Interviewer: The target is a DUF4262 domain-containing protein, or one domain of it: MVPEDEIGPGFAYTIGLSHTHGASELAMFGLDVHAMHRMLNRLGAKSAAGTVLTEGQRHSDVADGHQVALRQVDLRWYRTFFGKAIGFYRRPPFPVSQVAWPDVDDRFHWEEQAEEGHRESQPQLWLPPSEHPVGTWTAEL

The starting design is a 67-residue minibinder: VIYLILAEAAGKSKKEVEKLAKYLLEKDGDKNKKVKIIFKEIGDVLHSTLIFYSDDDEEDAEFLSNN

Predicted structure:
């Protein structure tokens, strides 16, 4: 396995939901770009149509057959992942929600019972960086 | 469209990223959708930023691609 070619799966996020609708931006990690683009569009369209997206919600119409979970991103991660959003808005806070996706058994990456590979698939951006375990998404910090 | 989507990827070749971008635009079917792609080599790894936007967001997409 070529480490650098197999390390650092992509992430995706929105810019504009806060500016246009006063809503949270959405961020997603660890899936192929096609899947993340599709799921962010589904959630973004719900938000643009007036659905309020907040911490702790589950949505079953985003990832076929599974729920996604919304978790509020700690502001201290913004320079790590959302630099273009900072440049666009010029000032935080613009709220960002992480859209978490579960393993095949509907266990999320923060749950102790989730498989190790799934636990490494996504960061836990509701945790302050000082409390976040070292892993795939924090190794380059 | 009322927002842009930025996708960040590492370790993929320019050819693979361009193929992915083309596939995503064709699958979406929205003729108003466009993509800008930014490549940046960091260390030995190619980092790619894809900016998906509609025609109405062209100036915002151009700003993001330059900053």
């Amino acid at each position: 396995m070529v480490p650098e070619d197999e390390i650092g799966p992509g992430f995706a996020y929105t810019i504009g939901l806060s500016h246009t609708h006063g809503a949270s931006e959405l961020a997603m990690f660890g899936l192929d770009v096609h899947a993340m683009h599709r799921m962010l569009n589904r959630l973004g369209a719900k938000s643009a149509a007036g659905t309020v997206l907040t911490e702790g919600q589950r949505h079953s119409d985003v990832a076929d057959g599974h729920q996604v979970a919304l978790r509020q991103v700690d502001l201290r991660w913004y320079r790590t992942f959302f630099g273009k959003a900072i440049g666009f808005y010029r000032r935080p806070p613009f709220p960002v929600s992480q859209v978490a996706w579960p393993d095949v058994d509907d266990r999320f990456h923060w749950e102790e019972q989730a498989e190790e590979g799934h636990r490494e698939s996504q960061p836990q951006l509701w945790l302050p960086p000082s409390e976040h375990p070292v892993g795939t998404w924090t190794a380059e910090l | 469209v009322i927002y842009l989507i930025l996708a960040e990827a590492a370790g993929k070749s320019k050819k693979e990223v361009e193929k992915l971008a083309k596939y995503l635009l064709e699958k979406d079917g929205d003729k108003n959708k466009k993509v800008k792609i930014i490549f940046k080599e960091i260390g030995d790894v190619l980092h790619s930023t894809l900016i998906f936007y509609s025609d109405d967001d062209e100036e915002d997409a151009e700003f993001l691609s330059n900053n």

How does it sit?

Designer: All structures and binding effects here are computed from a model of the interface, not measured. The binder's first strand pairs with a target strand, binder Leu4, Leu6 and Glu8 making backbone hydrogen bonds to target Ile15, Tyr13 and Phe11. Its first helix lies against target Val33 and His34, and its second against target Lys84, Gly87 and Phe88.

Interviewer: Binder Leu64, in the second helix, touches target Ile15, Lys84 and Phe88. How do you rate L64F?

Designer: Harmful, by prediction. No reliable pose emerges, but the larger, stiffer ring may not fit where leucine does.

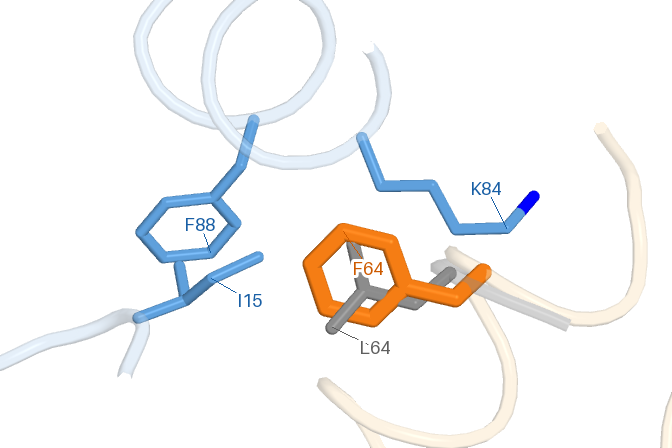
L64F beside target Ile15, Lys84 and Phe88, with the old side chain gray, the new one orange and target residues blue. The close-ups each come from a single predicted structure, whose polar contacts are dashed; the discussion ignores those that don't recur across predictions.

Interviewer: Would E8K, L20F and D44M together help or hurt? Binder Glu8 pairs with target Phe11, first-helix Leu20 meets target Val33, and loop residue Asp44 has no steady partner.

Designer: Neither, really: predicted binding is similar, so the starting design stays. Binder Phe20 adds target Glu4 and Ile7, while binder Lys8 loses the strand pairing. Gain and loss may cancel.

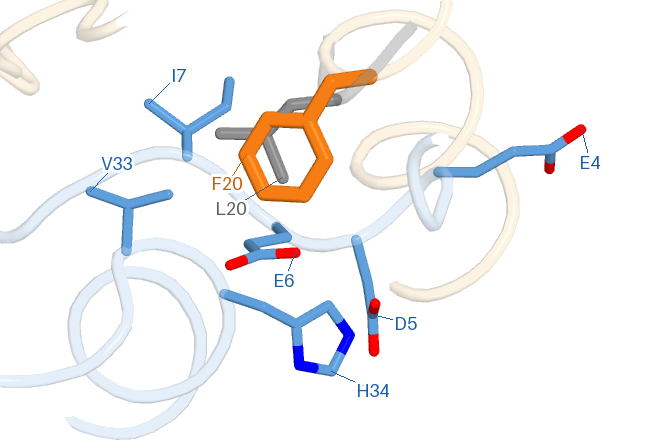
L20F near target Glu4, Ile7 and Val33.

Interviewer: Binder Phe52, in the third strand, rests against target His37. True or false: F52Q would outperform the working design.

Designer: False, it is predicted to do far worse, with no dependable pose. Flexible, polar glutamine probably cannot replace a ring that may support both the histidine contact and the binder's fold.

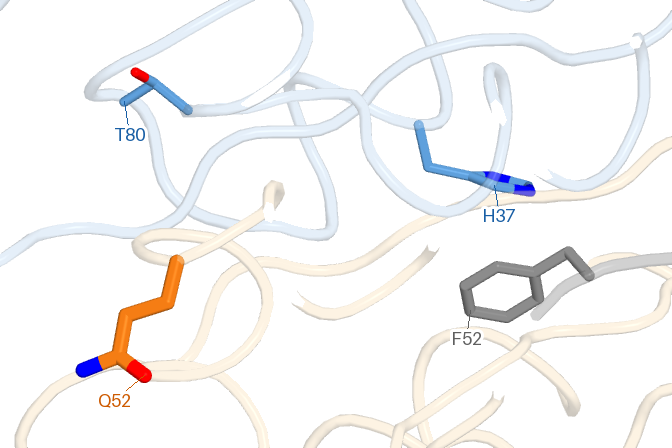
F52Q laid onto the earlier design's pose, near target His37 and Thr80.

Interviewer: Binder Ala7, in the first strand, only grazes target Phe11, Ala12 and Val33. Does A7I reduce binding?

Designer: No, predicted binding increases greatly, and this becomes the working design. The isoleucine nestles against target Val33 and His37, and binder Leu24 now reaches that histidine too. The larger hydrophobic side chain likely fills space that alanine leaves empty.

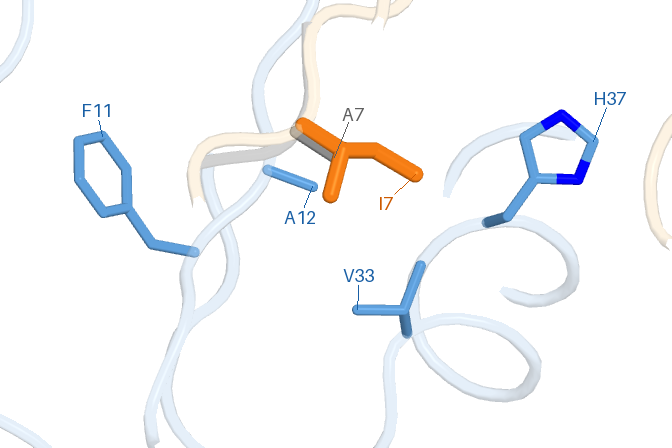
A7I among target Phe11, Ala12, Val33 and His37.

Interviewer: Do L4V, K12F and K27D weaken or strengthen the grip? Binder Leu4 pairs with target Ile15, loop residue Lys12 touches target Ile7 and bonds to the backbone of target Glu6, and first-helix Lys27 has no steady contact.

Designer: They weaken the predicted grip sharply and are dropped. Phenylalanine cannot make lysine's side-chain hydrogen bond, but without a trustworthy pose the cause among the three stays open.

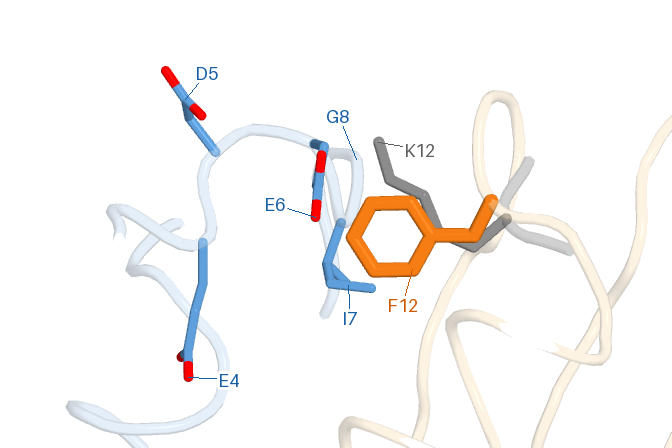
K12F laid onto the earlier design's pose, near target Glu6 and Ile7.

Interviewer: Should E8N alone, at the binder position paired with target Phe11, bind worse than the working design?

Designer: Yes, far worse in the prediction. Binder Asn8 loses contact, and the binder's N-terminal contacts rearrange. Asparagine's poor strand propensity may unsettle the pairing more widely, since the earlier lysine variant loses the same backbone bond without a net cost.

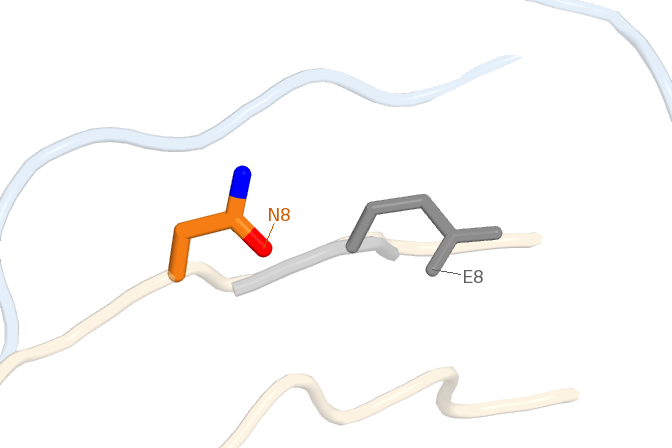
E8N, with the old binder laid onto the new pose.

Interviewer: Rate L20M, Y23I and I38E. Binder Leu20 touches target Ile7 and Val33, first-helix Tyr23 leans on target His34, and second-strand Ile38 brushes target Lys84.

Designer: Most likely harmful to predicted binding. Methionine keeps leucine's partners and glutamate forms a salt bridge with target Lys84, but binder Ile23 lets go of the histidine. That loss may outweigh the new charge pair.

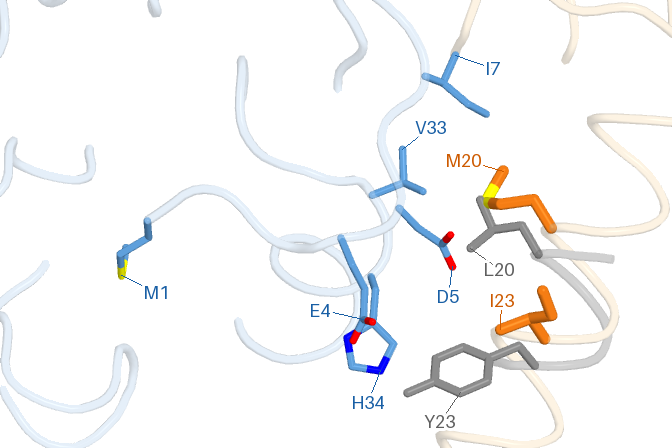
L20M and Y23I near target Ile7, Val33 and His34.

Interviewer: Binder Phe63, in the second helix, covers target Gly87 and Phe88. Would F63N help or hurt?

Designer: Hurt, the model says. Asparagine holds neither contact. Glycine leaves an open surface beside the target's ring, which probably suits a broad hydrophobic partner better than a small amide.

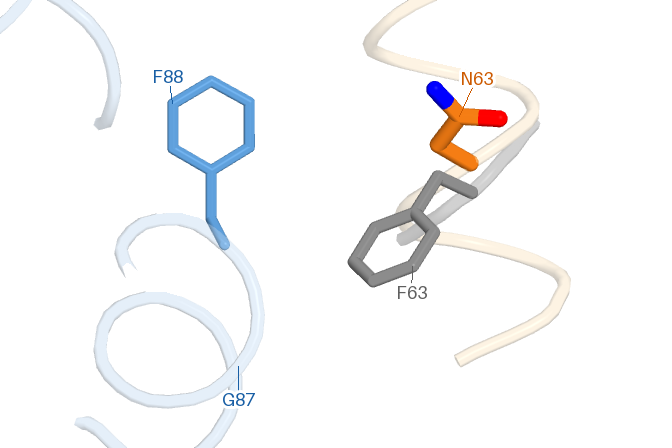
F63N beside target Gly87 and Phe88.

Interviewer: In the binder's first helix, Leu20 meets target Ile7 and Val33, Leu24 meets target His34 and His37, and Lys27 is unengaged. True or false: L20A, L24F and K27N would beat the working design.

Designer: False, they are expected to underperform. Binder Ala20 loses target Val33, which binder Phe24 picks up, and the asparagine stays free. Shifting bulk along the helix may give a poorer fit.

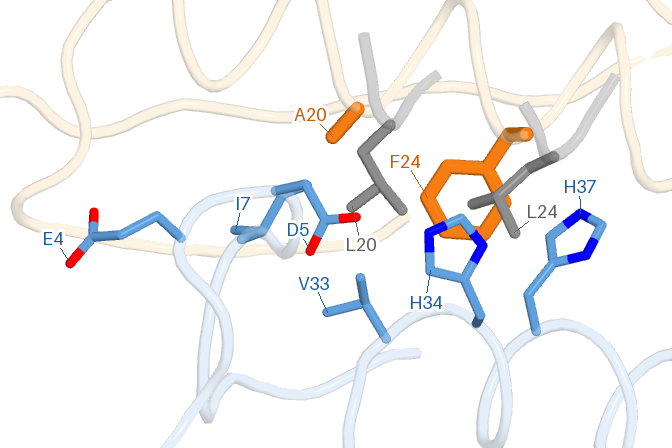
L24F and L20A near target Ile7, Val33, His34 and His37.

Interviewer: Do Y23E, K27E and S65E reduce binding? Binder Tyr23 rests on target His34, while binder Lys27 and second-helix Ser65 lack steady partners.

Designer: No, they increase predicted binding, and all three join the working design. Binder Glu23 and Glu27 both hydrogen-bond to target His34, and binder Glu65 skims target Lys84. Carboxylates plausibly suit a histidine with target Arg38 nearby, though no single replacement can take the credit.

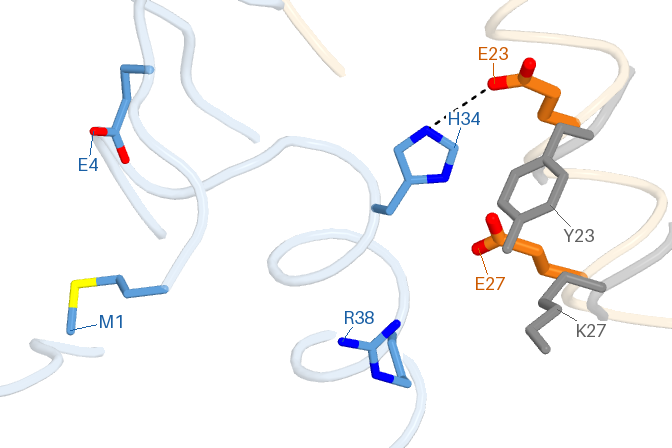
Y23E and K27E near target His34 and Arg38.

Interviewer: Binder Val1, at the N-terminus, makes no lasting contact. Does V1S weaken or strengthen the grip?

Designer: It strengthens the modelled grip and is carried forward. Serine makes no lasting contact either, but binder Ile2 gains packing against target Thr20 and Ala48, and binder Tyr3 regains a hydrogen bond to target Asn41. A polar tip may help the neighbouring loop settle.

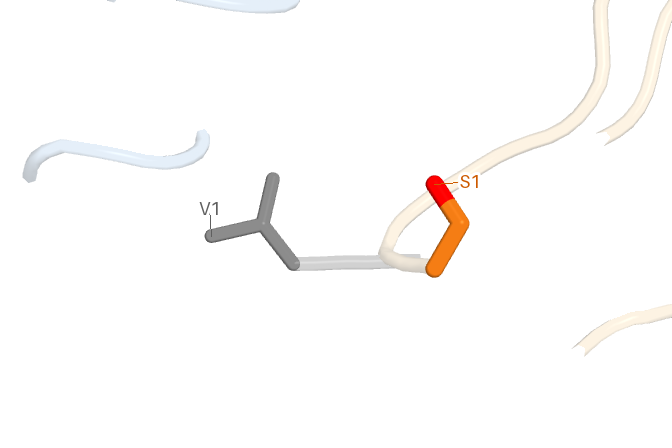
V1S, with the old binder laid onto the new pose.

Interviewer: Should Y3R, A10G and E23I bind worse? Binder Tyr3 lies against target Thr14, Gly16, Leu17 and Gly44 and bonds to target Asn41. Binder Ala10 grazes target Ile7 and Gly8, and binder Glu23 bonds to target His34.

Designer: Yes, the prediction is worse. Binder Arg3 bonds to target His19 but keeps only Gly16 of tyrosine's partners. The glycine loses touch, and isoleucine cannot hydrogen-bond to target His34. Any of these losses could contribute.

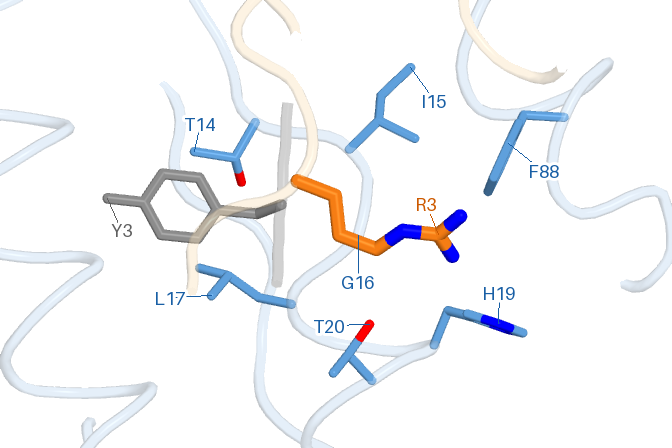
Y3R near target Thr14, Gly16, Leu17 and His19.

Interviewer: Rate L6Y, I7V and L24R. Binder Leu6 touches target Tyr13, Ile15 and Lys84, binder Ile7 touches target Val33 and His37, and binder Leu24 touches target His34 and His37.

Designer: Harmful, as computed. The tyrosine loses target Ile15, and the valine trades target His37 for Ala12. The arginine bonds to target His37 but sits near target Arg38. Looser packing and charge repulsion are both plausible causes.

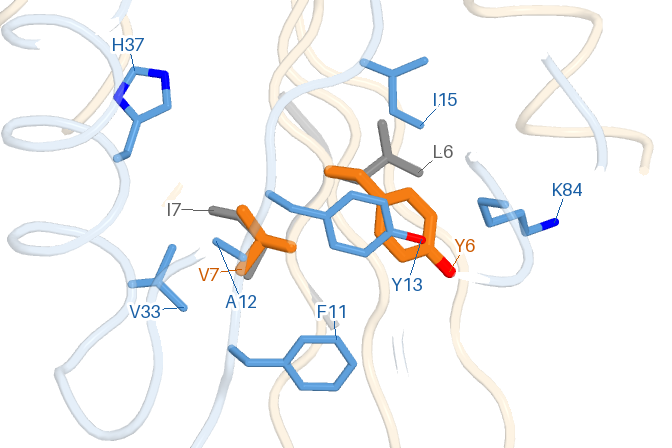
L6Y and I7V near target Tyr13, Ile15, Val33 and His37.

Interviewer: Would L6I, L20F and L24F help or hurt? Binder Leu6 and Leu24 have those same partners, and binder Leu20 now meets target Val33 and His34.

Designer: They hurt predicted binding. The isoleucine loses target Lys84. Both rings keep the leucines' contacts, but binder Ile5 loses target Leu40 and Asn41, and binder Glu23 its hydrogen bond. The added bulk may displace neighbours.

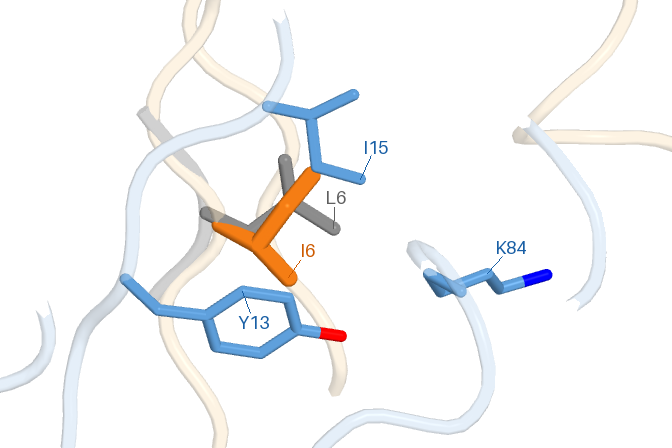
L6I beside target Tyr13, Ile15 and Lys84.

Interviewer: True or false: I5S, E8K and D28P would outperform the working design. Binder Ile5 sits against target His37, Leu40 and Asn41, binder Glu8 pairs with target Phe11, and first-helix Asp28 brushes target His37 and Asn41.

Designer: False, they are predicted to fall far short. Lysine keeps the pairing here, but serine only skims the target, and binder Tyr3 loses its bonds to target Asn41. Lost hydrophobic packing may be responsible, as may proline straining the helix.

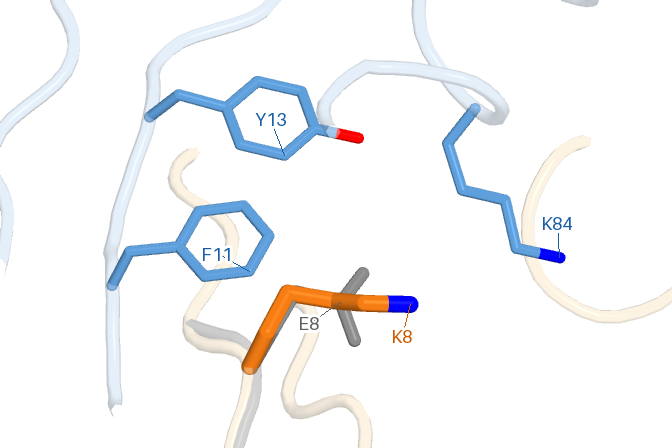
E8K near target Phe11, Tyr13 and Lys84.

Interviewer: Binder Leu64 still touches target Ile15, Lys84 and Phe88, its backbone bonding to that lysine. Does L64P reduce binding?

Designer: Yes, it reduces predicted binding. Proline holds none of those contacts, probably because it distorts the helix and lacks leucine's reach.

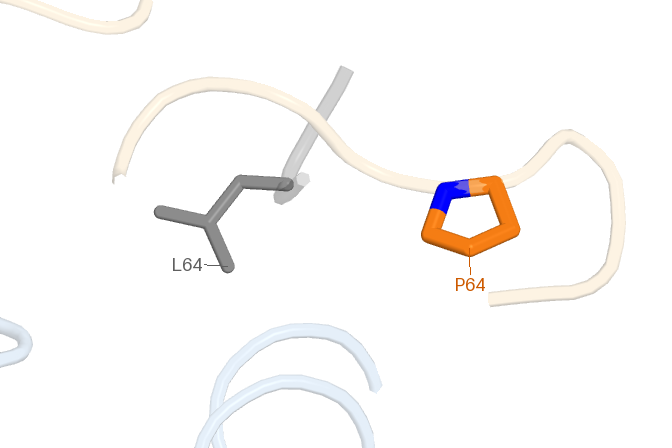
L64P, with the old binder laid onto the new pose.

Interviewer: Do E8M, E27R and D60L weaken or strengthen the grip? Binder Glu8, Glu27 and second-helix Asp60 touch target Phe11, His34 and Phe88, respectively.

Designer: They weaken it in the model, although methionine adds target Tyr13 and leucine adds target His19. Binder Arg27 lies near target Arg38, and binder Tyr3 loses its bonds to target Asn41. Repulsion and lost bonds may outweigh the extra packing.

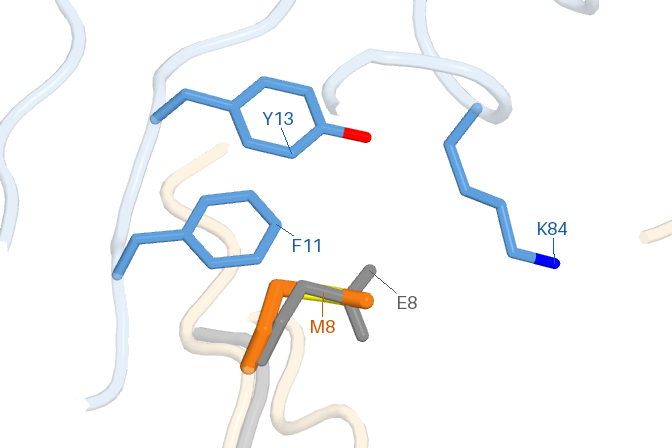
E8M near target Phe11, Tyr13 and Lys84.

Interviewer: Should L4V, A10V and L24R bind worse? Binder Leu4 pairs with target Ile15, binder Ala10 grazes target Ile7 and Gly8, and binder Leu24 lies against target His34 and His37.

Designer: Yes, they are expected to bind worse. Both valines preserve the old contacts, and arginine bonds to both histidines, but binder Ile2 loses packing. The arginine again approaches target Arg38, suggesting repulsion, though no trial isolates it.

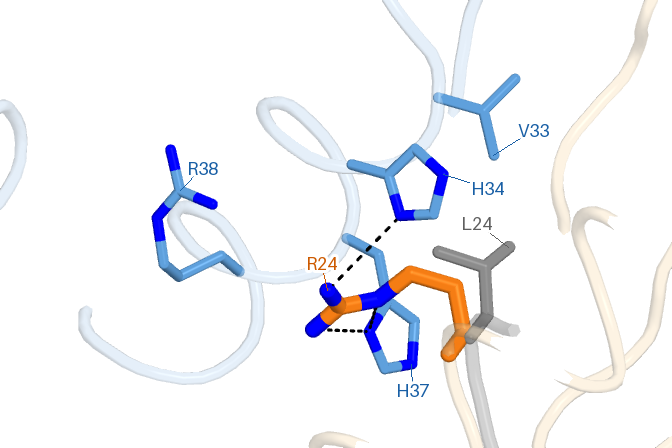
L24R near target His34, His37 and Arg38.

Interviewer: Which design is best overall?

Designer: The one carrying V1S, A7I, Y23E, K27E and S65E, which has a confidently modelled interface and is predicted to bind far better than the start: SIYLILIEAAGKSKKEVEKLAKELLEEDGDKNKKVKIIFKEIGDVLHSTLIFYSDDDEEDAEFLENN

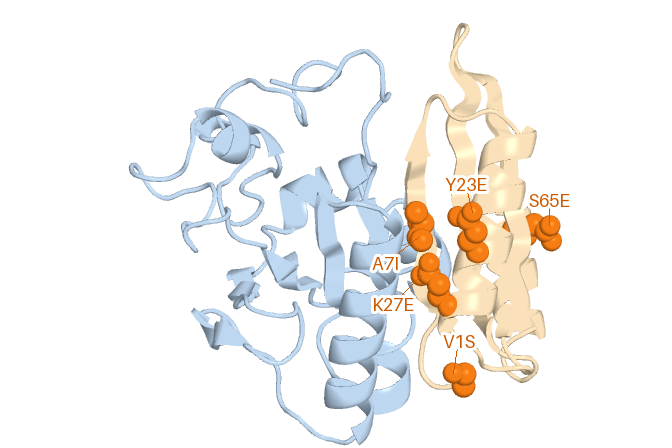
The whole final complex, target pale blue and binder pale orange, with side chains that differ from the start as orange spheres.

Interviewer: What does this target want from a binder?

Designer: The predictions favor a strand paired through binder positions 4, 6 and 8, with hydrophobic Ile5 and Ile7 facing the target helix from Val33 to Asn41. Ahead of that strand, they favor serine at the tip, with binder Ile2 and Tyr3 seated against the target.

Around target Val33, His34 and His37, they favor binder leucines at 20 and 24, an aromatic ring at 52, and glutamates at 23 and 27, which arrive together with one at 65. The patch around target Phe88 suits binder Phe63 and Leu64.

They disfavor polar amides at binder positions 8, 52 and 63, and phenylalanine or proline at 64. Less certainly, because those replacements come in groups, they disfavor shrinking binder Ile5 or placing positive charge at binder positions 24 and 27, beside target Arg38.